The surface this binder covers is mostly the side of a helix, where alanines, a leucine and a threonine form a low patch bordered by acidic residues. A second helix and the loop after it supply one edge. The target is a Dabb family protein from Alphaproteobacteria, and its partner is a 94-residue minibinder that meets it with two helices.

Target sequence: MSFRHITLVRFKPELTEAERLAYATAVIALHRDKGREVAAAPNVGSGPNHYDFAATVDFPDEAAFRAYIASPEHKAYVENFGKPMVDQLAVIQQII

Starting binder: SKEELLREFARYLRMAFEIVEMIRETIDEGNPKKVKRLLAMLKVFIQHLPNLLPALEPSSGSISPEIKKYIKFVEELEEQAKNFEEELEKKEKQ

The two are predicted to dock like this:
């Protein structure tokens, strides 16, 4: 079983495609450097309630997820990428 | 496939040079906090781009002309990042 963390991101409207790509690249590297499974890509759908980007990360259990949330690397990611670039954020966790 | 990896590399390279141009414009505007954020983004691309190269020609003792060109572009990005760091440091002292 895995503890799956899914993040939906709407970027600040002034961000360029290059800045959005930098965000995605940073998210992927953050989790892959710790050996976690990560899938992240921009939205390709349309509709009134769409987000711009989604990331799915699998942790071995909830304790591992909570350790990540409390970690220095998560805090640095939030300060360097999350806060300056994200307009709206939605999250969900699943047991799969 | 090798074709998909080449397109990905070219896309990342193009986007990295767009960040370089944004840094130049932002330096002219006098916004050092924004320059620092853009420089962090550029460094993310510089760290990522070499990871794509081994899949293109990982085992040859001889590097193809195309891969040499890509390596040179990455080196150019590294030099630009260093130059921006020096320029930002100089302006902060003034």
């Amino acid at each position: 079983m895995s503890f799956r963390h899914i993040t939906l991101v709407r970027f600040k409207p002034e961000l360029t495609e290059a800045e959005r790509l930098a965000y995605a690249t940073a998210v992927i590297a953050l989790h892959r450097d710790k050996g976690r499974e990560v899938a992240a890509a921009p939205n390709v759908g349309s509709g009134p309630n769409h987000y711009d980007f989604a990331a799915t990360v699998d942790f071995p259990d909830e304790a591992a997820f909570r350790a990540y949330i409390a970690s220095p690397e998560h805090k640095a990611y939030v300060e360097n990428f999350g806060k300056p670039m994200v307009d709206q954020l939605a999250v969900i966790q699943q047991i799969i | 496939s090798k074709e998909e990896l080449l397109r990905e590399f070219a896309r990342y390279l193009r986007m990295a040079f767009e960040i370089v141009e944004m840094i130049r414009e932002t330096i002219d505007e006098g916004n050092p906090k924004k320059v620092k954020r853009l420089l962090a983004m550029l460094k993310v691309f510089i760290q990522h781009l070499p990871n794509l190269l081994p899949a293109l020609e990982p085992s040859s003792g001889s590097i193809s002309p195309e891969i040499k060109k890509y390596i040179k572009f990455v080196e150019e990005l590294e030099e630009q990042a260093k130059n921006f760091e020096e320029e930002l440091e100089k302006k902060e002292k003034q």

The structures here are computer models, and every effect on binding is predicted from them rather than measured. Each mutant is made from the best design so far, the incumbent, and compared with it.

Introduced into the starting binder, E18N is a large setback for predicted binding. The glutamate, on helix 1, only grazes the target's A18, yet with a shorter, neutral asparagine the binder has no reliable placement. So faint a contact does not explain the loss.

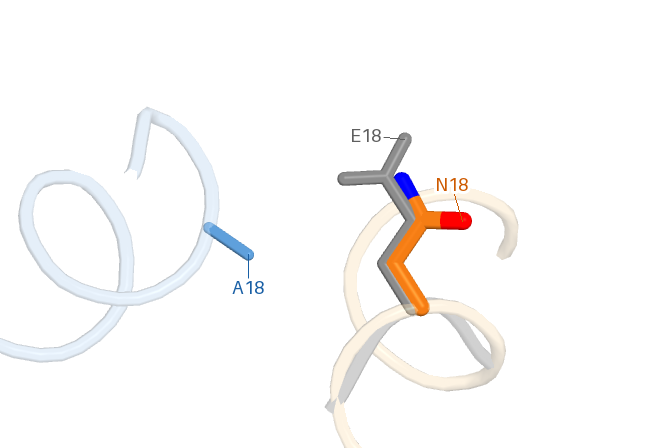
E18N overlaid on the incumbent's pose near target A18, with the old side chain gray, the new one orange and the target's residues blue. Throughout, dashed lines are the polar contacts of just the one model drawn; the text counts only contacts that most of the models share.

For the F45I mutant, predicted affinity falls sharply. F45, on binder helix 2, rests against the target's L21 and A22, and isoleucine leaves no convincing complex. Both side chains are hydrophobic, so the ring's reach or flat shape probably matters.

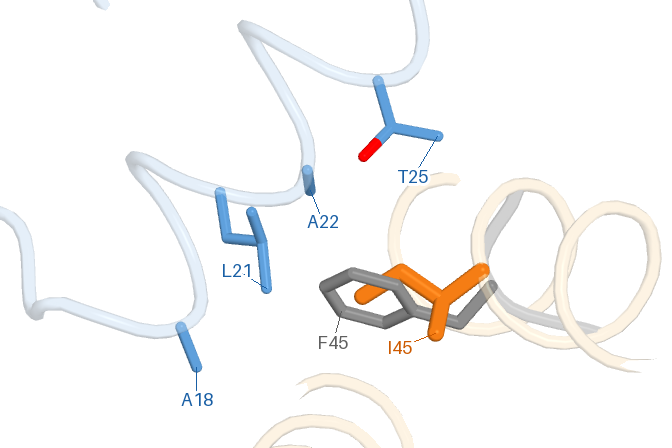
F45I overlaid on the incumbent's pose, with target A18, L21, A22 and T25.

R11I likely makes a much poorer binder than the incumbent. The helix 1 arginine forms a salt bridge with the target's E17 and lies against its L21. Isoleucine has neither the charge nor the length, which may be why the mutant cannot be placed with confidence.

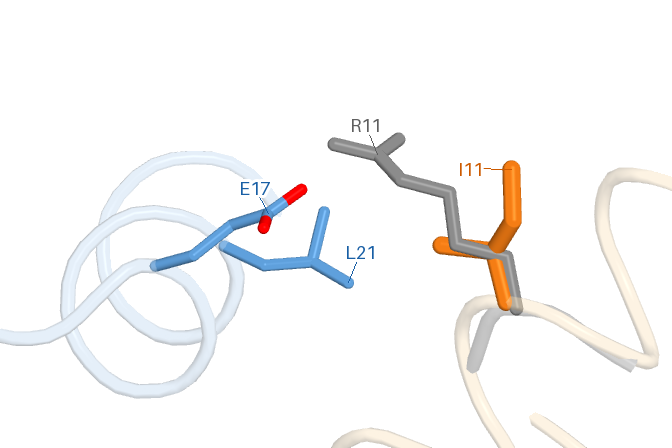
R11I overlaid on the incumbent's pose, with target E17 and L21.

The predicted effect of H48Y on binding is neutral. Histidine and tyrosine both lean on the target's T25 from helix 2, suggesting that either ring can do this job. The incumbent keeps its histidine.

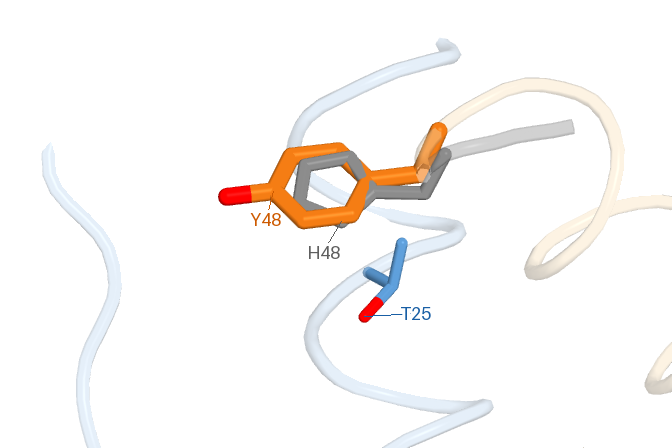
H48Y beside target T25.

Once F45V is made, the modelled interaction is badly undermined. The ring that covered the target's L21 and A22 is gone, and the binding mode becomes uncertain. Valine, like isoleucine, branches close to the backbone and probably cannot fill the same space.

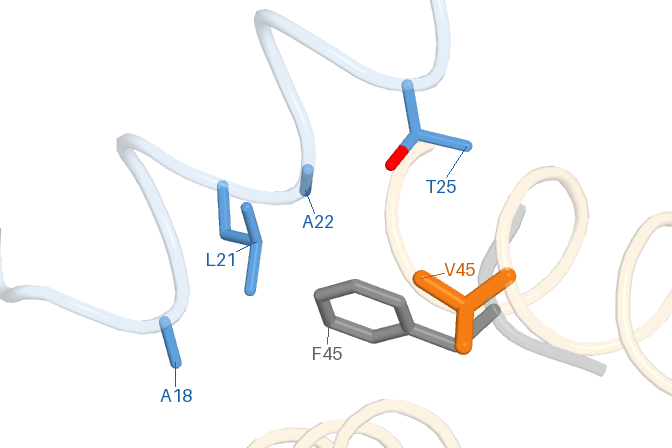
F45V with target A18, L21, A22 and T25.

If R37K is engineered into the binder, the target is expected to find it a far looser partner. R37, on helix 2, sits against the target's loop residue P84. Lysine keeps the positive charge but yields no dependable complex, hinting that arginine's longer reach or flat tip is needed.

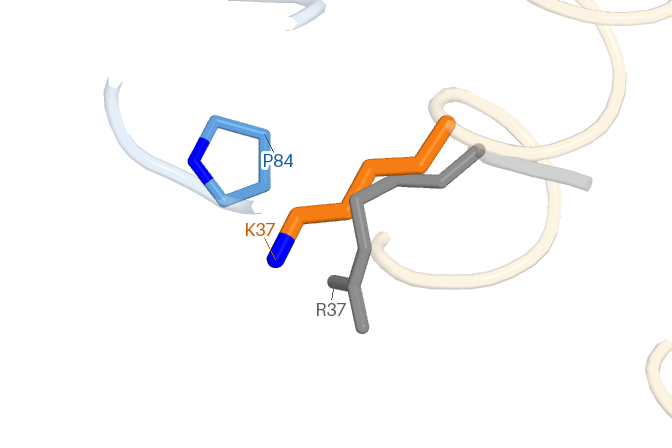
R37K beside target P84.

Introduced into helix 1, M15E is a setback for predicted binding. Glutamate touches the target's E17, A18 and L21, just as methionine does. It even adds a hydrogen bond to the backbone of A18, while the binder's E18 settles against that same alanine. The cost of partly burying a negative charge near the target's E17 may outweigh those gains.

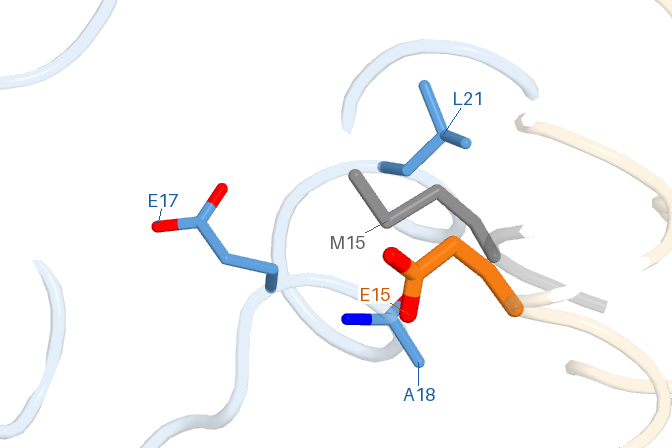
M15E with target E17, A18 and L21.

For the M22W mutant, computed affinity drops steeply. The methionine, on helix 1, lies against the target's T16 and E19, where a loop meets the helix. Tryptophan leaves the binder without a clear position, perhaps because its rigid bulk cannot follow that contour.

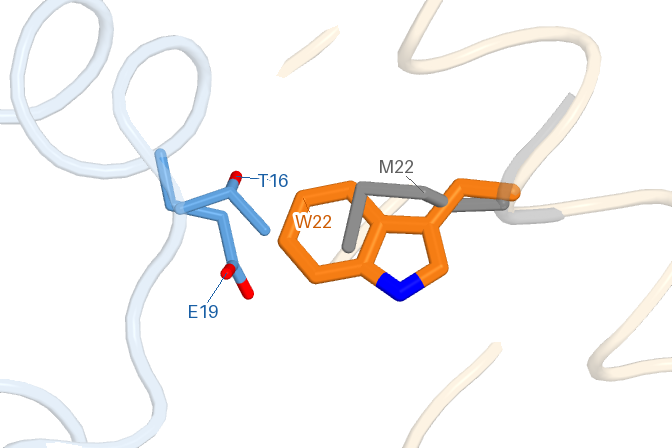
M22W overlaid on the incumbent's pose, with target T16 and E19.

V44Y is predicted to give a much poorer binder. Valine fits against the target's T25 and A26 from helix 2, whereas the tyrosine version has no trustworthy arrangement. A large ring here plausibly holds the facing helices apart.

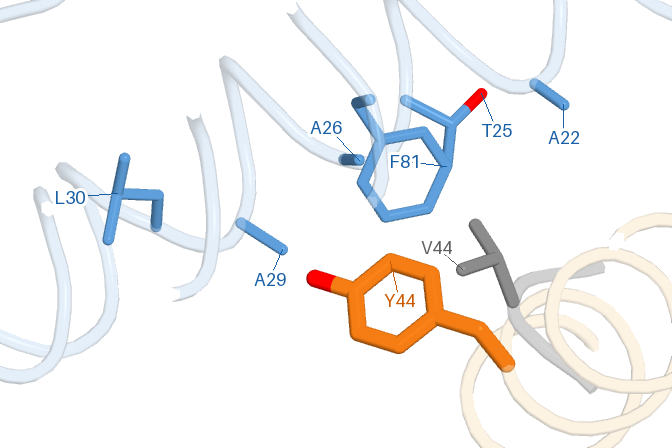
V44Y overlaid on the incumbent's pose, with target residues including A22, T25, A26 and F81.

The effect of Y12Q on modelled binding is strongly negative. The helix 1 tyrosine covers the target's L21 and T25 and hydrogen bonds to the threonine. Glutamine can also form hydrogen bonds, but no credible complex emerges, which points to the ring as the likely missing piece.

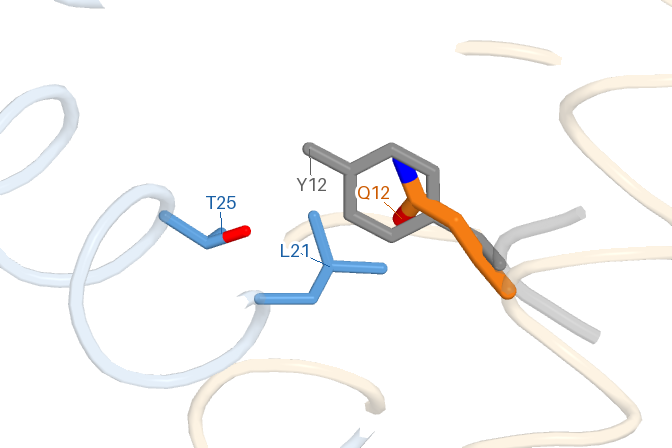
Y12Q with target L21 and T25.

Once M22I is made, the predicted interaction is severely weakened. Methionine's fit against the target's T16 and E19 gives way to an uncertain placement. Since branched isoleucine and bulky tryptophan both fare badly, the site seems to suit a slender, flexible chain.

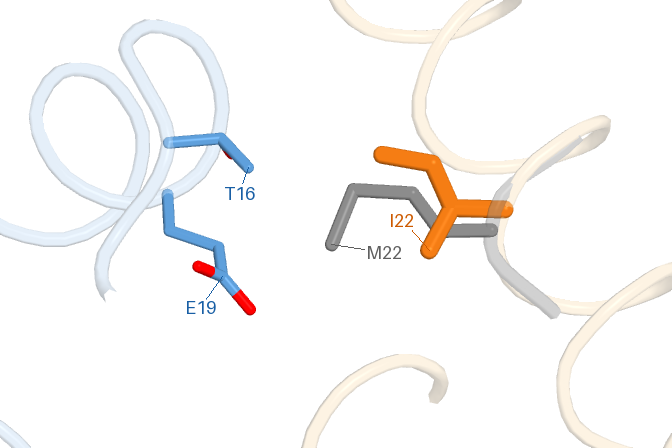
M22I with target T16 and E19.

With M15A built in, the target should find the binder a much tighter partner, by prediction. Methionine reaches the target's E17, A18 and L21, while alanine touches only A18. A small, uncharged side chain may let helix 1 seat more comfortably than methionine or glutamate allows, and alanine also favors helix formation. This mutant becomes the incumbent.

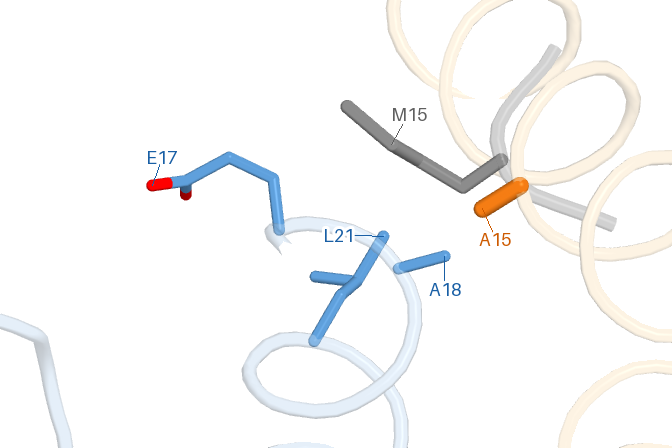
M15A with target E17, A18 and L21.

Added to the new incumbent, I19L is a large setback for computed binding. Isoleucine on helix 1 presses against the target's A18, but leucine only brushes A18 and E19. The binder's M22 gains contact with target T16, without rescuing the result. Moving the side chain's branch point apparently spoils the local fit.

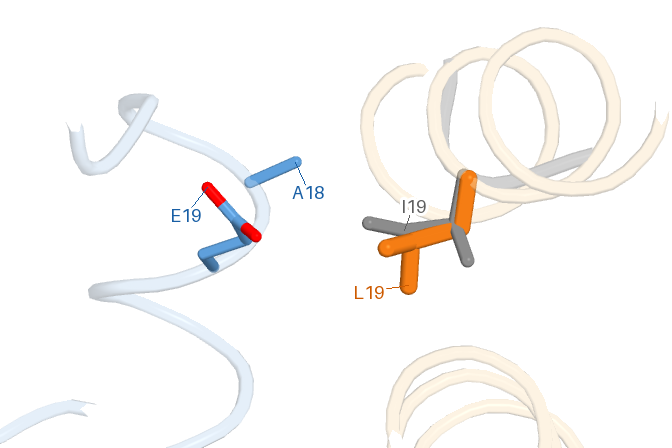
I19L in the M15A background, with target A18 and E19.

For the V44W mutant, predicted affinity falls far below the incumbent's. Valine's seat on the target's T25 and A26 is replaced by no well-defined binding mode. Together with the tyrosine result, this suggests too little room for an aromatic side chain.

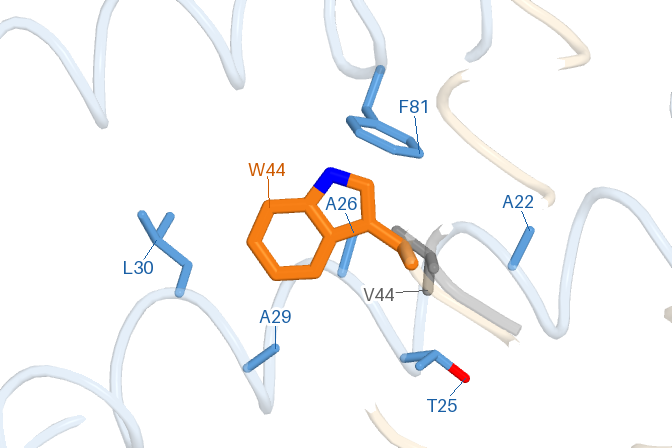
V44W with target residues including A22, T25, A26 and F81.

L38K is predicted to make a better binder. The helix 2 leucine hardly reaches the target's E19, whereas lysine forms a salt bridge with it. Elsewhere, the binder's R37 gains a salt bridge to target E79 and a hydrogen bond to its backbone, and binder M22 picks up target T16. Matching positive charges to this acidic border is the likely benefit. L38K joins M15A in the incumbent.

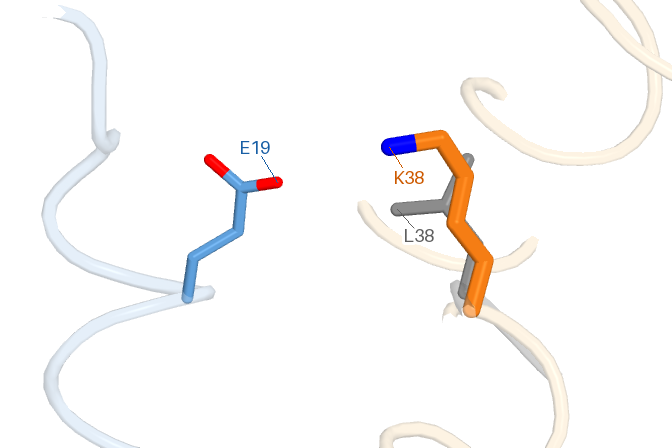
L38K beside target E19.

Tried in this background, I19L has a negative effect on predicted binding. Isoleucine now only skims the target's A18 and E19, and leucine skims E19 alone. The binder's Y12 gains a hydrogen bond to target T25, but its E18 loses contact with target A18 and its Q47 loses a hydrogen bond to target D33. Position 19 may therefore influence how the whole binder sits.

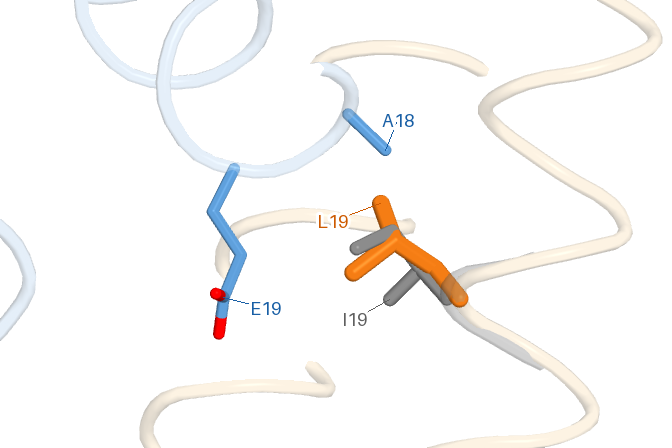
I19L in the M15A and L38K background, with target A18 and E19.

Once Y12H is made, the modelled interaction stays about as strong as the incumbent's. Histidine keeps the contact with the target's L21 but lets go of T25, while the binder's V44 gains target F81. Set beside the glutamine result, though that came from an earlier background, this suggests that a ring against L21 is what counts. Tyrosine stays.

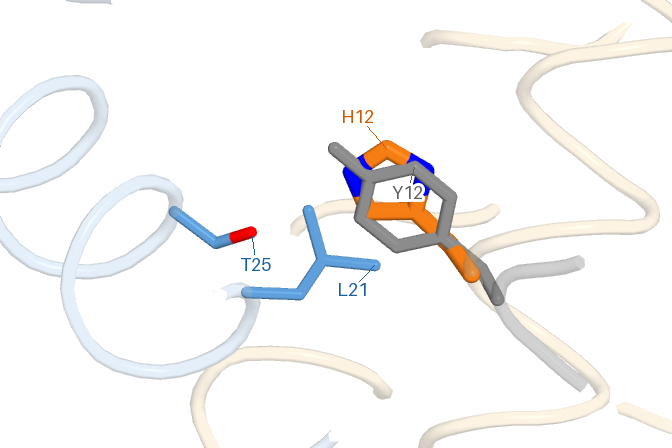
Y12H with target L21 and T25.

If N51K is engineered in, the target is expected to find an essentially unchanged partner. The helix 2 asparagine has no consistent contact, and lysine only just reaches the target's D33. The binder's Y12 gains a hydrogen bond to target T25 and its V44 meets target F81, but its Q47 loses the hydrogen bond to D33. These shifts may cancel out, and the substitution is not kept.

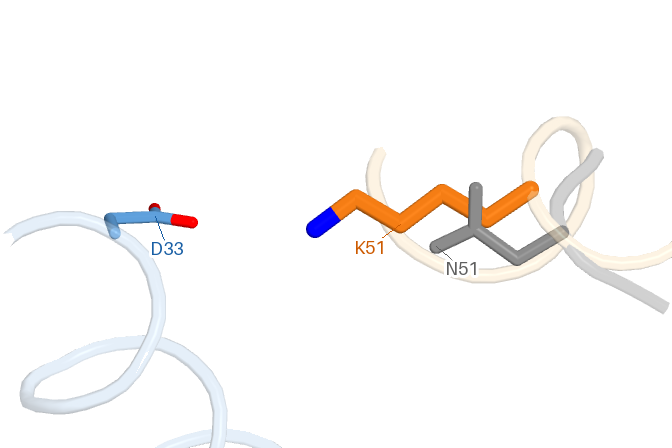
N51K near target D33.

The best design overall carries M15A and L38K. It is predicted to bind far better than the starting binder, and its interface is modelled with confidence.

Final binder: SKEELLREFARYLRAAFEIVEMIRETIDEGNPKKVKRKLAMLKVFIQHLPNLLPALEPSSGSISPEIKKYIKFVEELEEQAKNFEEELEKKEKQ

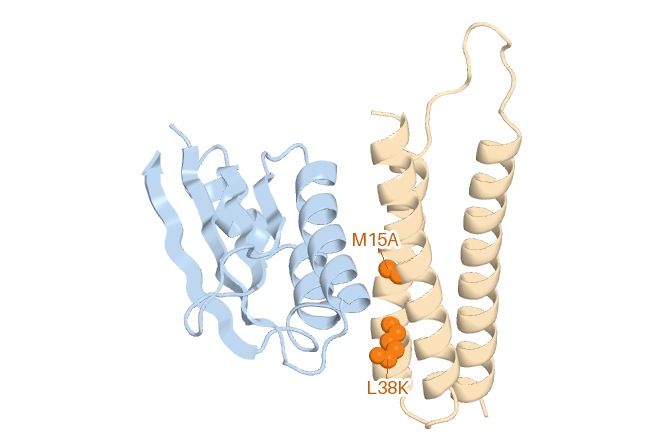
The final complex, with the target pale blue, the binder pale orange and the side chains changed by M15A and L38K as orange spheres.

Against this target, the predictions favor a close, largely nonpolar fit along the exposed helix. The binder's F45 covers target L21 and A22, and smaller branched residues are poor replacements. Binder positions 12 and 48, over target L21 and T25, accept either tyrosine or histidine. Facing the target's alanines, compact side chains do best: alanine at binder position 15 and valine at 44. Isoleucine is preferred to leucine at 19, and flexible methionine is favored at 22. The binder's M41, never varied, spans target E19, A22 and M85.

Around that center, the predictions favor long, positive side chains near the target's acids, with binder K38 paired to E19 and R37 to E79. The binder's R11 and E18 are also worth keeping, although in the final model they simply rest on target L21 and A18, respectively. The changes to avoid are large aromatics at binder positions 22 and 44, a negative charge at 15, and the loss of the ring at 12 or 45. Even swaps that look conservative, such as R37K, M22I and I19L, are predicted to weaken binding.